# Design review of an antibody Fv against a putative bacterial transposase

Target, a putative transposase or one domain of it: MQRAFKVTLIPNHNQQVLINKTIGCARYVYNRFLALKQELYATEQKTLNYNACSQQLTILKKEIEWLKEVDKFALQNSLKNLETAYKNFFTDLKKSKNKKGVGFPRFKKN

Starting design: VH: QVQLVQSGAEVKKPGASVKVSCKAFGYTFTGQIIHWVRQAPGQGLEWVGWISMKKGKTRYAQKFQGRVTMTRDTSISTAYMELSRLRSDDTAVYYCARNNVLQVPRRFSWGQGTMVTVSS VL: DIQMTQSPSSVSASVGDRVTIACQASQYIFDDLNWYQQRPGKAPQLLIYAAGNLESGVPSRFSGSGSGTDFTLTINSLQPEDFATYYCQQALLLPPTFGGGTKLEIK

Predicted structure:
Amino acid sequence: MQRAFKVTLIPNHNQQVLINKTIGCARYVYNRFLALKQELYATEQKTLNYNACSQQLTILKKEIEWLKEVDKFALQNSLKNLETAYKNFFTDLKKSKNKKGVGFPRFKKN
Amino acid sequence: QVQLVQSGAEVKKPGASVKVSCKAFGYTFTGQIIHWVRQAPGQGLEWVGWISMKKGKTRYAQKFQGRVTMTRDTSISTAYMELSRLRSDDTAVYYCARNNVLQVPRRFSWGQGTMVTVSS
Amino acid sequence: DIQMTQSPSSVSASVGDRVTIACQASQYIFDDLNWYQQRPGKAPQLLIYAAGNLESGVPSRFSGSGSGTDFTLTINSLQPEDFATYYCQQALLLPPTFGGGTKLEIK
């Protein structure tokens, strides 16, 4: 007799709430710092690297209490993903002969 | 928080220009943006443009492009908005409002407003 | 630019009433919404930042809620000094953009 048991990890209610909150917070951090980078470039002709964004995230968490409820590495990973998106943008810009077709990183949706 | 003090009320004729000042106290220039927002009598708030205090970069609402000039003098911590070729529908209170692009969550501090009246 | 739609444009209410004002953004702005009170002849004054955080010195009868595109300002137990015009403002992107305002009048 052949028996195969497939174990699927199904979060309980509390785990599902935390997962959803973490996803939302990670998206918020990504999009908030995308806005910051766009504005700083427009106003100061400066960019922020990952380390500068991480320092600003620490400040943001002091002002926005619900960001403290999720894993800090999930939020820091959002900043790393943003850094990668900007690196990809600048790489694409350098390679493109028609720079009009190269778009800035986009806000993340649900 | 930063206190913003604006120049006094102005009465102008159509076709003239007006220059409104906004002095900021208690600040650094890094990341500081001065916005100009106007409000016609009985109307809502209308964004006119911004100027970055450190670099002097500007952006104007399309409606005002070609008629508005924003400048600043960092030695006296003052921003200016000049609106030319005035029309009667430019009659409004002109506010300066400040934010710092590096501060989160984003908050704005407002000046007291400058009434500009354009009448024949 | 992000369009902000505010409703109603005016409300008539009595002291002690509960009033709710709505604000809708044309695109997702997360929690980056501010509420202002403006009394006649005065500059707008910040009441609420980041959708639900009361500015220092603002009475607890004011509250903000919402996220994403739909936001609400609530005033519980209206006081005589609360008769003013209220504006929402998105704070996610420059330029800042404002709702059309809600004038709160005494009945």
């Amino acid at each position: 007799m052949q028996r195969a048991f497939k174990v699927t990890l199904i979060p309980n209610h509390n785990q599902q709430v935390l997962i959803n909150k973490t996803i939302g917070c990670a998206r918020y951090v990504y999009n908030r710092f995308l806005a910051l980078k766009q504005e700083l470039y427009a106003t100061e002709q400066k960019t922020l690297n990952y380390n500068a964004c991480s320092q600003q995230l620490t400040i943001l968490k002091k002002e926005i209490e619900w960001l403290k409820e999720v894993d800090k590495f999930a939020l820091q990973n959002s900043l790393k993903n943003l850094e990668t998106a900007y690196k990809n943008f600048f790489t694409d810009l350098k390679k493109s002969k028609n720079k009009k077709g190269v778009g800035f990183p986009r806000f993340k949706k649900n | 928080q930063v206190q913003l003090v604006q120049s006094g009320a102005e009465v102008k004729k159509p076709g003239a220009s007006v220059k409104v000042s906004c002095k900021a106290f208690g600040y650094t220039f890094t990341g500081q943006i001065i916005h100009w927002v106007r409000q016609a009598p009985g109307q809502g708030l209308e964004w006119v443009g911004w100027i970055s205090m450190k670099k002097g970069k500007t952006r104007y609402a399309q409606k005002f492009q070609g008629r508005v000039t924003m400048t600043r003098d960092t030695s006296i911590s003052t921003a200016y908005m000049e609106l030319s070729r005035l029309r009667s529908d430019d009659t409004a209170v002109y506010y300066c409002a400040r934010n710092n692009v590096l501060q989160v969550p984003r908050r704005f501090s407002w000046g007291q407003g400058t009434m500009v009246t354009v009448s024949s | 630019d992000i369009q902000m739609t505010q409703s109603p444009s005016s409300v008539s209410a009595s002291v002690g009433d509960r009033v709710t004002i709505a604000c809708q953004a044309s695109q997702y702005i997360f929690d980056d919404l501010n509420w202002y009170q403006q009394r006649p002849g005065k500059a707008p004054q910040l009441l609420i930042y980041a959708a639900g955080n009361l500015e220092s010195g603002v009475p607890s009868r004011f509250s903000g809620s919402g996220s994403g595109t739909d936001f609400t300002l609530t005033i519980n137990s209206l006081q005589p000094e609360d008769f003013a015009t209220y504006y929402c403002q998105q704070a996610l992107l420059l330029p800042p953009t404002f709702g059309g305002g809600t004038k709160l009048e005494i009945k």

The site is mostly helical. The heavy chain covers target residues Glu39 to Gln45, and its CDR-H3 reaches Arg32, Leu60 and Glu63. The light chain meets target Tyr28, Asn31, Arg32, Glu39, Trp66 and Phe107. Binder residues are marked heavy or light, and numbering is sequential along each chain. All structures and outcomes here come from computation, with no affinity measured.

1. Phenylalanine in place of heavy Ile33, with aspartate in place of light Leu94, may render the binder less potent than the starting design. Originally the isoleucine rests against target Thr43, and the leucine contacts target Glu39, adding a backbone hydrogen bond. The variant cannot be placed reliably, so its contacts are unknown. Both mutations are dropped.

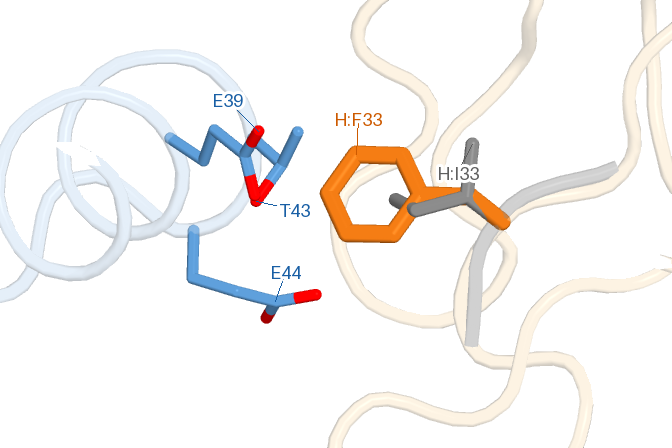
Phenylalanine (new, orange) in place of heavy Ile33 (old, gray), overlaid on the earlier pose, with target Glu39, Thr43 and Glu44 (blue). In every panel, a dashed line is a polar contact in that particular model; the text follows the consensus of the predictions, so the two can differ.

2. Carrying tyrosine in place of light Phe30 and phenylalanine in place of light Leu92, the binder is predicted to bind far better than the starting design. In CDR-L1, the tyrosine keeps contact with target Tyr28 and adds a hydrogen bond to target Asn31. In CDR-L3, where leucine only grazes the surface, phenylalanine lies against target Asn31 and Arg32, its backbone hydrogen-bonding to the latter. Either change could drive the gain, and both are carried forward.

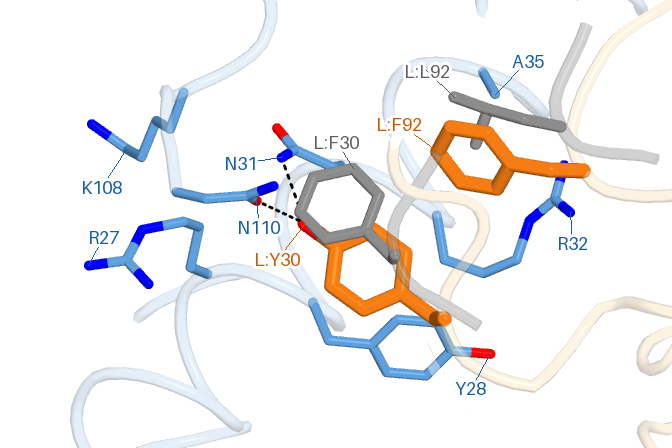
Tyrosine in place of light Phe30 and phenylalanine in place of light Leu92, with target Tyr28, Asn31 and Arg32.

3. For lysine in place of heavy Gly31 and threonine in place of heavy Ser52, the computed verdict is strongly detrimental. The glycine's backbone hydrogen bond to target Glu44 disappears, as does the serine's bond to the target Thr43 backbone. The lysine also brings positive charge near target Lys46, probably adding repulsion. Neither is kept.

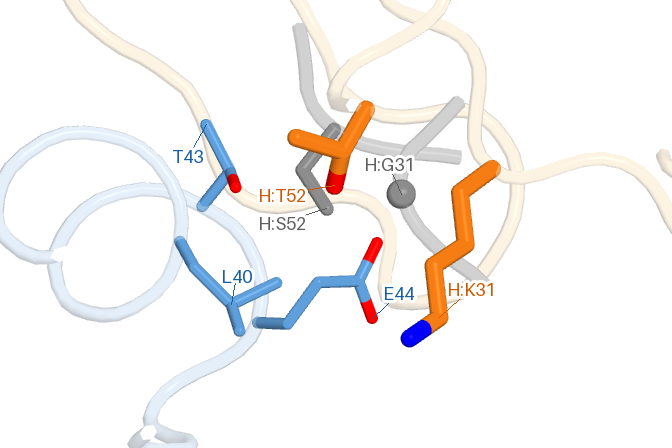
Lysine in place of heavy Gly31 and threonine in place of heavy Ser52, with target Leu40, Thr43 and Glu44.

4. Arginine in place of both light Leu93 and light Leu94 is expected to weaken binding greatly. The first still meets target Phe107, while the second trades a backbone hydrogen bond to target Glu39 for a salt bridge. Heavy Ser52 and light Phe92 also lose hydrogen bonds, suggesting that the long side chains unsettle the wider interface. The leucines stay.

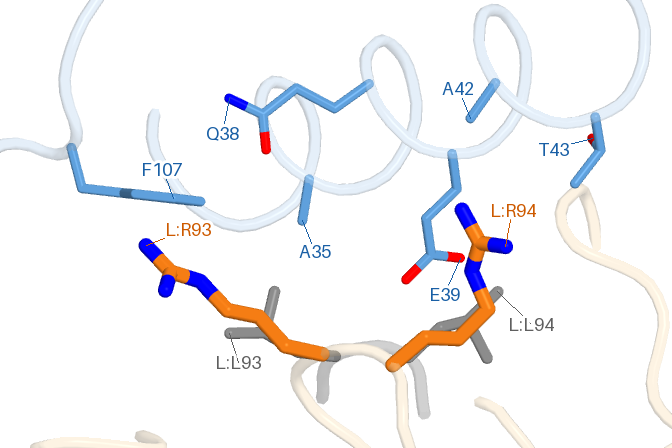
Arginines in place of light Leu93 and Leu94, with target Glu39 and Phe107.

5. On this prediction, glutamate in place of both heavy Val104 and light Asp31 would make binding weaker. The valine nestles among target Arg32, Gln56 and Leu60; its replacement leaves them and approaches the like charge of target Glu63. That seems the likelier cause, since light Glu31 preserves the contacts with target Trp66. Both are discarded.

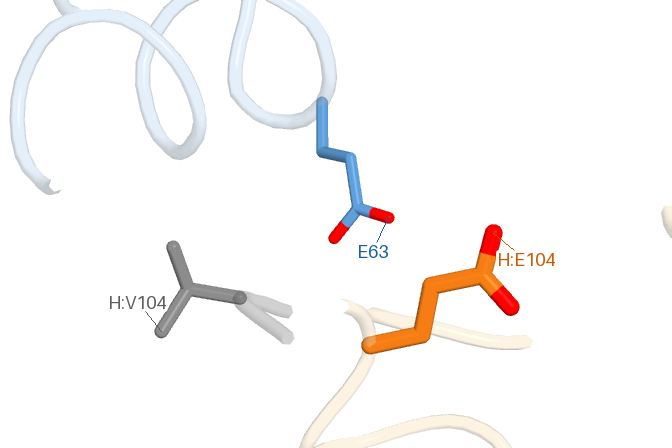
Glutamate in place of heavy Val104, with target Glu63 and the earlier binder overlaid on the new pose.

6. Phenylalanine in place of light Tyr28, with valine in place of light Tyr49, is predicted to leave the binder about as potent as the best design so far. Either ring at light position 28 rests on target Asn110. The framework valine loses tyrosine's hydrogen bond to target Glu63, perhaps offset by new light-chain contacts elsewhere. Neither is adopted.

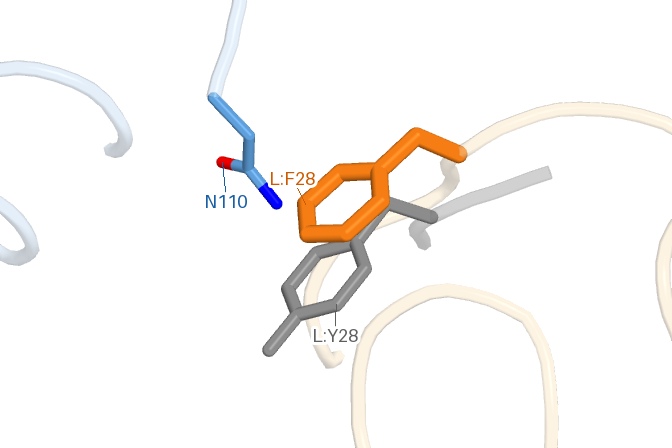
Phenylalanine in place of light Tyr28, with target Asn110.

7. Carrying aspartate in place of light Asn53 and glutamine in place of light Leu93, the binder is modelled to bind worse than the best design so far. Light position 53 loses a marginal contact with target Glu63. The polar glutamine only skims target Phe107, where leucine sits snugly, so lost hydrophobic contact may contribute. Both are dropped.

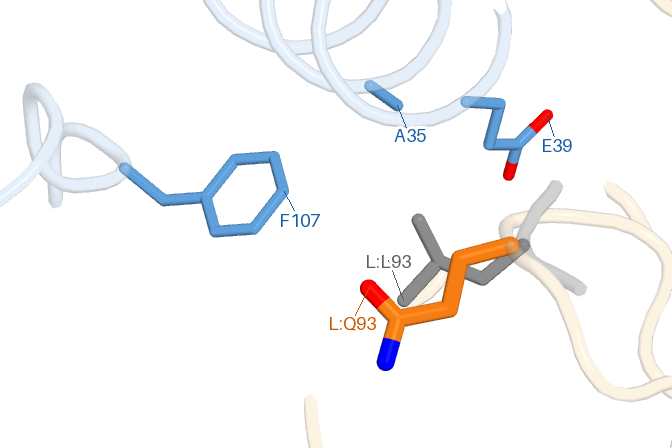
Glutamine in place of light Leu93, with target Ala35, Glu39 and Phe107.

8. For proline in place of heavy Gly31 and histidine in place of light Tyr30, the computed verdict is inconsequential. Proline leans on target Glu44 instead of hydrogen-bonding through its backbone. Histidine, another polar ring, preserves the contact with target Tyr28 and the hydrogen bond to target Asn31. The best design so far stands.

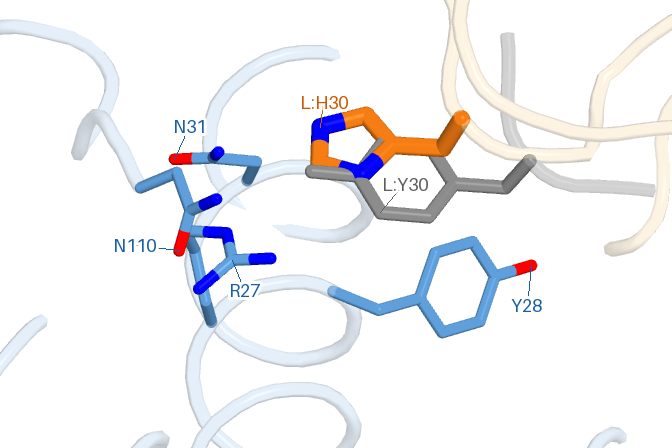
Histidine in place of light Tyr30, with target Tyr28, Asn31 and Asn110.

9. Serine in place of heavy Thr30, with tyrosine in place of light Phe92, is expected to leave binding about as it is. Serine turns a fringe contact with target Lys46 into a hydrogen bond. Tyrosine retains the backbone bond to target Arg32 but loses phenylalanine's close fit against that residue and target Asn31. These effects may cancel, and neither mutation is kept.

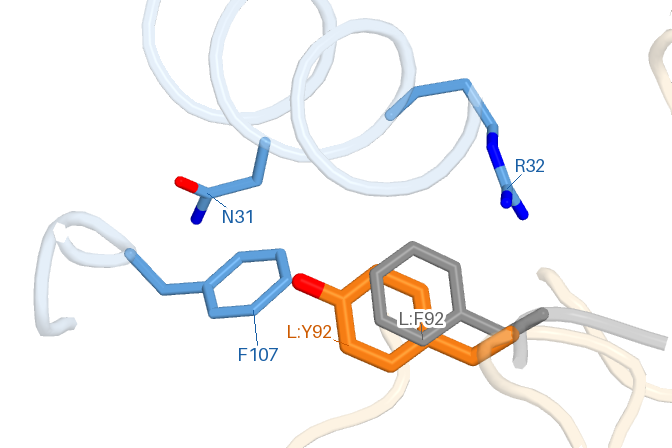
Tyrosine in place of light Phe92, with target Asn31, Arg32 and Phe107.

10. On this prediction, valine in place of heavy Thr30 and threonine in place of heavy Ile33 would make binding essentially no different. Heavy position 30 remains at the fringe of target Glu44 and Lys46. The new threonine, branched like isoleucine, maintains contact with target Thr43. Neither goes forward.

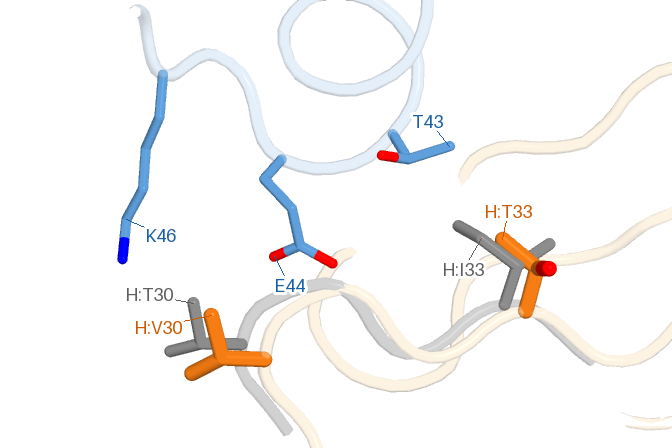
Valine in place of heavy Thr30 and threonine in place of heavy Ile33, with target Thr43, Glu44 and Lys46.

11. Serine in place of heavy Gly31, with valine in place of light Leu94, is predicted to render the binder less potent. Serine still hydrogen-bonds to target Glu44, as glycine does through its backbone. Valine touches target Glu39 but lacks leucine's backbone bond to it, a possible cost that this pairing cannot isolate. Both are discarded.

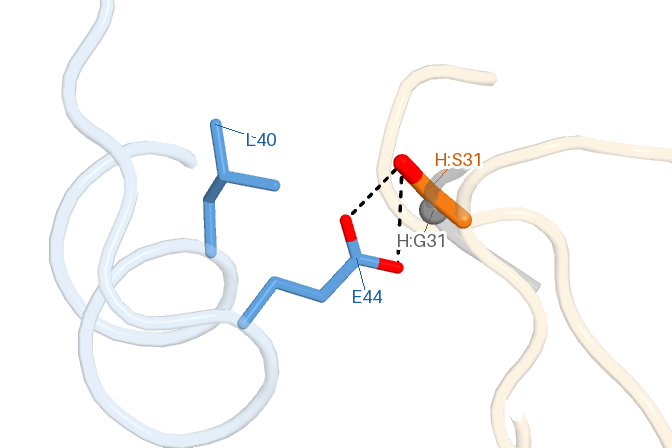
Serine in place of heavy Gly31, with target Leu40 and Glu44.

12. Carrying leucine in place of light Tyr30 and tyrosine in place of light Leu93, the binder is predicted to bind much like the best design so far. The new leucine gives up a hydrogen bond but fits against target Tyr28, Asn31 and Arg32, and the new tyrosine still meets target Phe107. Light Asp31 switches from target Trp66 to target Tyr28 and Arg32, possibly compensating. Neither mutation is retained.

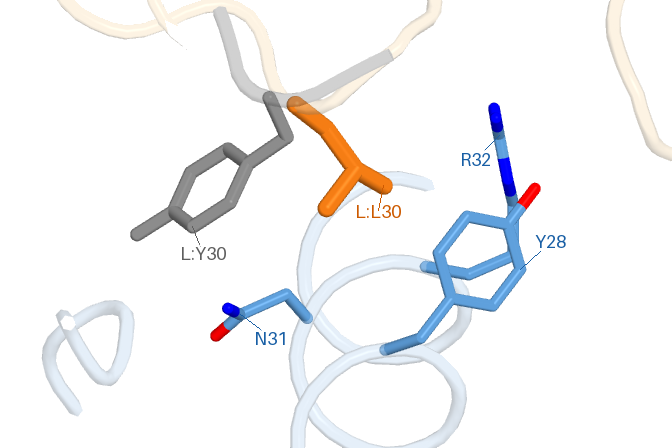
Leucine in place of light Tyr30, with target Tyr28, Asn31 and Arg32 and the earlier binder overlaid on the new pose.

13. For tyrosine in place of heavy Arg106 and arginine in place of light Asn53, the computed verdict is beneficial. In CDR-H3, the original arginine forms a salt bridge with target Glu39 but sits near positively charged target Arg32. Neutral tyrosine lies against the same glutamate and hydrogen-bonds to it, plausibly relieving repulsion. The new CDR-L2 arginine only brushes target Lys62, Glu63 and Glu65, though its charge may suit the two acids. Both are carried forward.

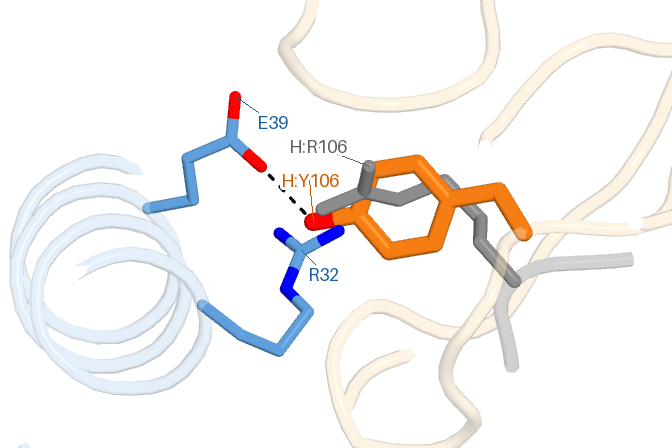
Tyrosine in place of heavy Arg106, with target Arg32 and Glu39.

14. Serine in place of light Asp31, with glutamate in place of light Asp32, is expected to improve binding. Serine preserves the contact and hydrogen bond with target Trp66. Glutamate keeps aspartate's hydrogen bond to target Tyr28 and salt bridge to target Arg32, and now lies against both, probably through its extra methylene. Light Arg53 also gains a hydrogen bond to the target Lys62 backbone. Both mutations are kept, their separate contributions unresolved.

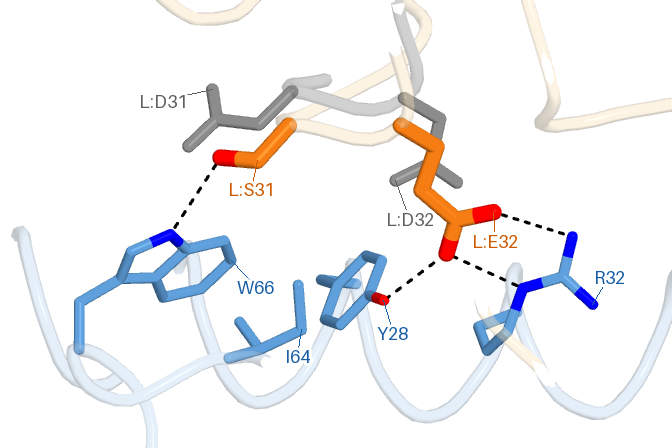
Serine in place of light Asp31 and glutamate in place of light Asp32, with target Tyr28, Arg32 and Trp66.

15. On this prediction, serine in place of heavy Lys54 and histidine in place of heavy Asn99 would make little difference to binding. Serine removes a like charge near target Lys46 and hydrogen-bonds to target Glu44, but heavy Gly31 loses its own bond there, perhaps evening the balance. Neither residue at heavy position 99 consistently reaches the target. The pair is set aside.

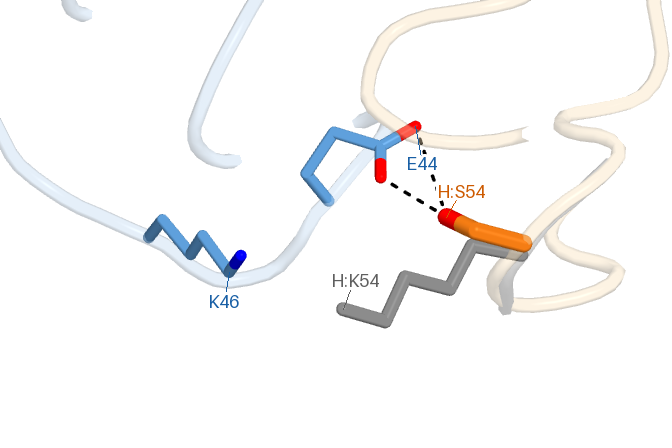
Serine in place of heavy Lys54, with target Glu44 and Lys46.

16. Arginine in place of light Tyr30, with isoleucine in place of light Leu94, is modelled to render the binder less potent. Arginine touches target Tyr28 and Trp66 but forfeits the hydrogen bonds that tyrosine now makes to target Asn31 and Asn110. Isoleucine preserves leucine's contacts with target Glu39, making arginine the likelier cause. Both are dropped.

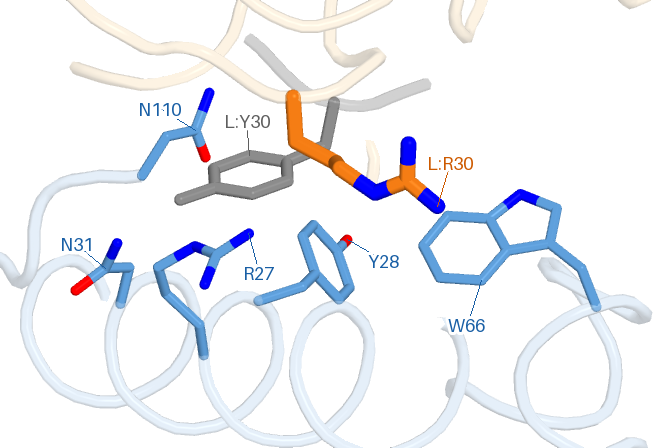
Arginine in place of light Tyr30, with target Tyr28, Asn31, Trp66 and Asn110.

17. Carrying serine in place of heavy Ile33 and histidine in place of heavy Lys55, the binder is predicted to bind worse than the best design so far. Histidine keeps lysine's contact with target Glu44 and adds a hydrogen bond to its backbone. Serine, however, scarcely reaches target Thr43, and heavy Tyr106 and light Leu94 lose their hydrogen bonds to target Glu39. The losses appear to dominate, and neither mutation is kept.

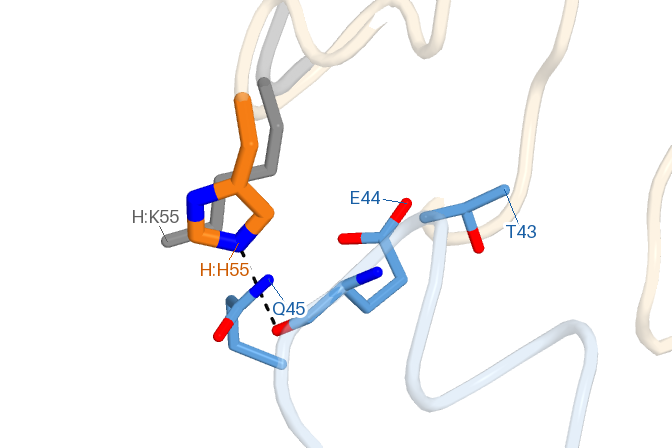
Histidine in place of heavy Lys55, with target Thr43, Glu44 and Gln45.

18. For phenylalanine in place of heavy Lys54 and histidine in place of light Phe92, the computed verdict is strongly detrimental. Beforehand, the lysine lies near target Lys46, and light Phe92 engages target Asn31 and Arg32. No dependable arrangement emerges for the variant, so contacts cannot explain the drop. Both are discarded.

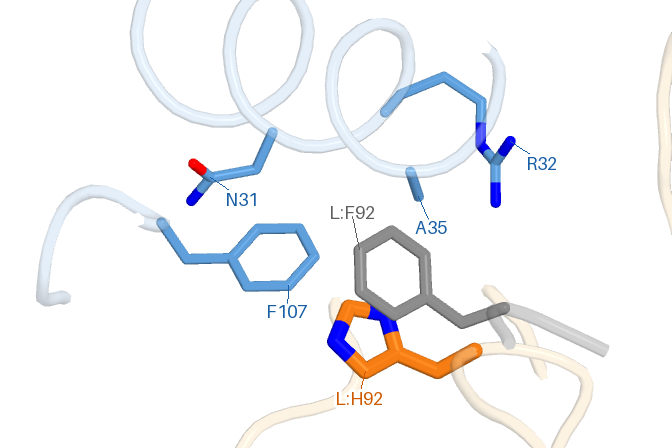
Histidine in place of light Phe92, overlaid on the earlier pose, with target Asn31, Arg32, Ala35 and Phe107.

The best design overall comes from trial 14 and is predicted to bind far better than the start: VH: QVQLVQSGAEVKKPGASVKVSCKAFGYTFTGQIIHWVRQAPGQGLEWVGWISMKKGKTRYAQKFQGRVTMTRDTSISTAYMELSRLRSDDTAVYYCARNNVLQVPYRFSWGQGTMVTVSS VL: DIQMTQSPSSVSASVGDRVTIACQASQYIYSELNWYQQRPGKAPQLLIYAAGRLESGVPSRFSGSGSGTDFTLTINSLQPEDFATYYCQQAFLLPPTFGGGTKLEIK

It carries heavy Tyr106 and light Tyr30, Ser31, Glu32, Arg53 and Phe92. In its confidently modelled interface, light Arg53 hydrogen-bonds to the backbone of target Lys62 and Glu63 and forms a salt bridge with target Glu65.

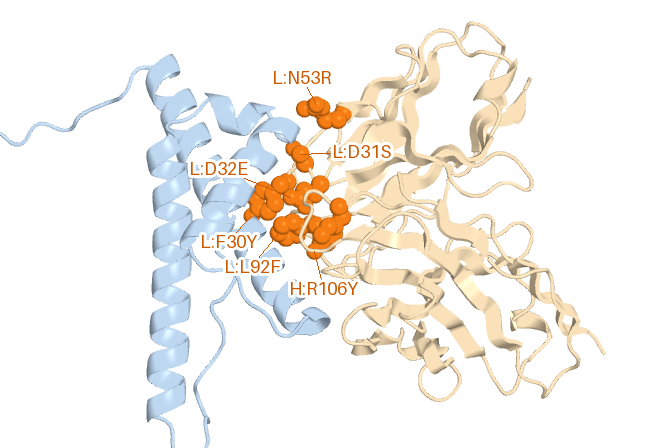
The final complex, with the target pale blue, the binder pale orange and side chains that differ from the start as orange spheres.

Around target Tyr28, Asn31 and Arg32, the predictions favor close contact backed by hydrogen bonds: tyrosine at light 30, glutamate at light 32 and phenylalanine at light 92. They also favor serine at light 31 beside target Trp66, arginine at light 53 near target Glu65, and a neutral hydrogen-bond donor at heavy 106 facing target Glu39. Histidine or leucine at light 30 and tyrosine at light 92 appear tolerated.

Elsewhere they favor keeping leucine at light 94, leucine or tyrosine at light 93, valine at heavy 104, and a branched side chain at heavy 33, with heavy Gly31 and Ser52 bonding to target Glu44 and Thr43. They disfavor added positive charge near target Lys46, an acid at heavy 104, arginine at light 30, histidine at light 92, and arginine or glutamine at light 93. Every trial replacing light Leu94 fares worse. Because all mutations come in pairs, each preference for a single position remains an inference.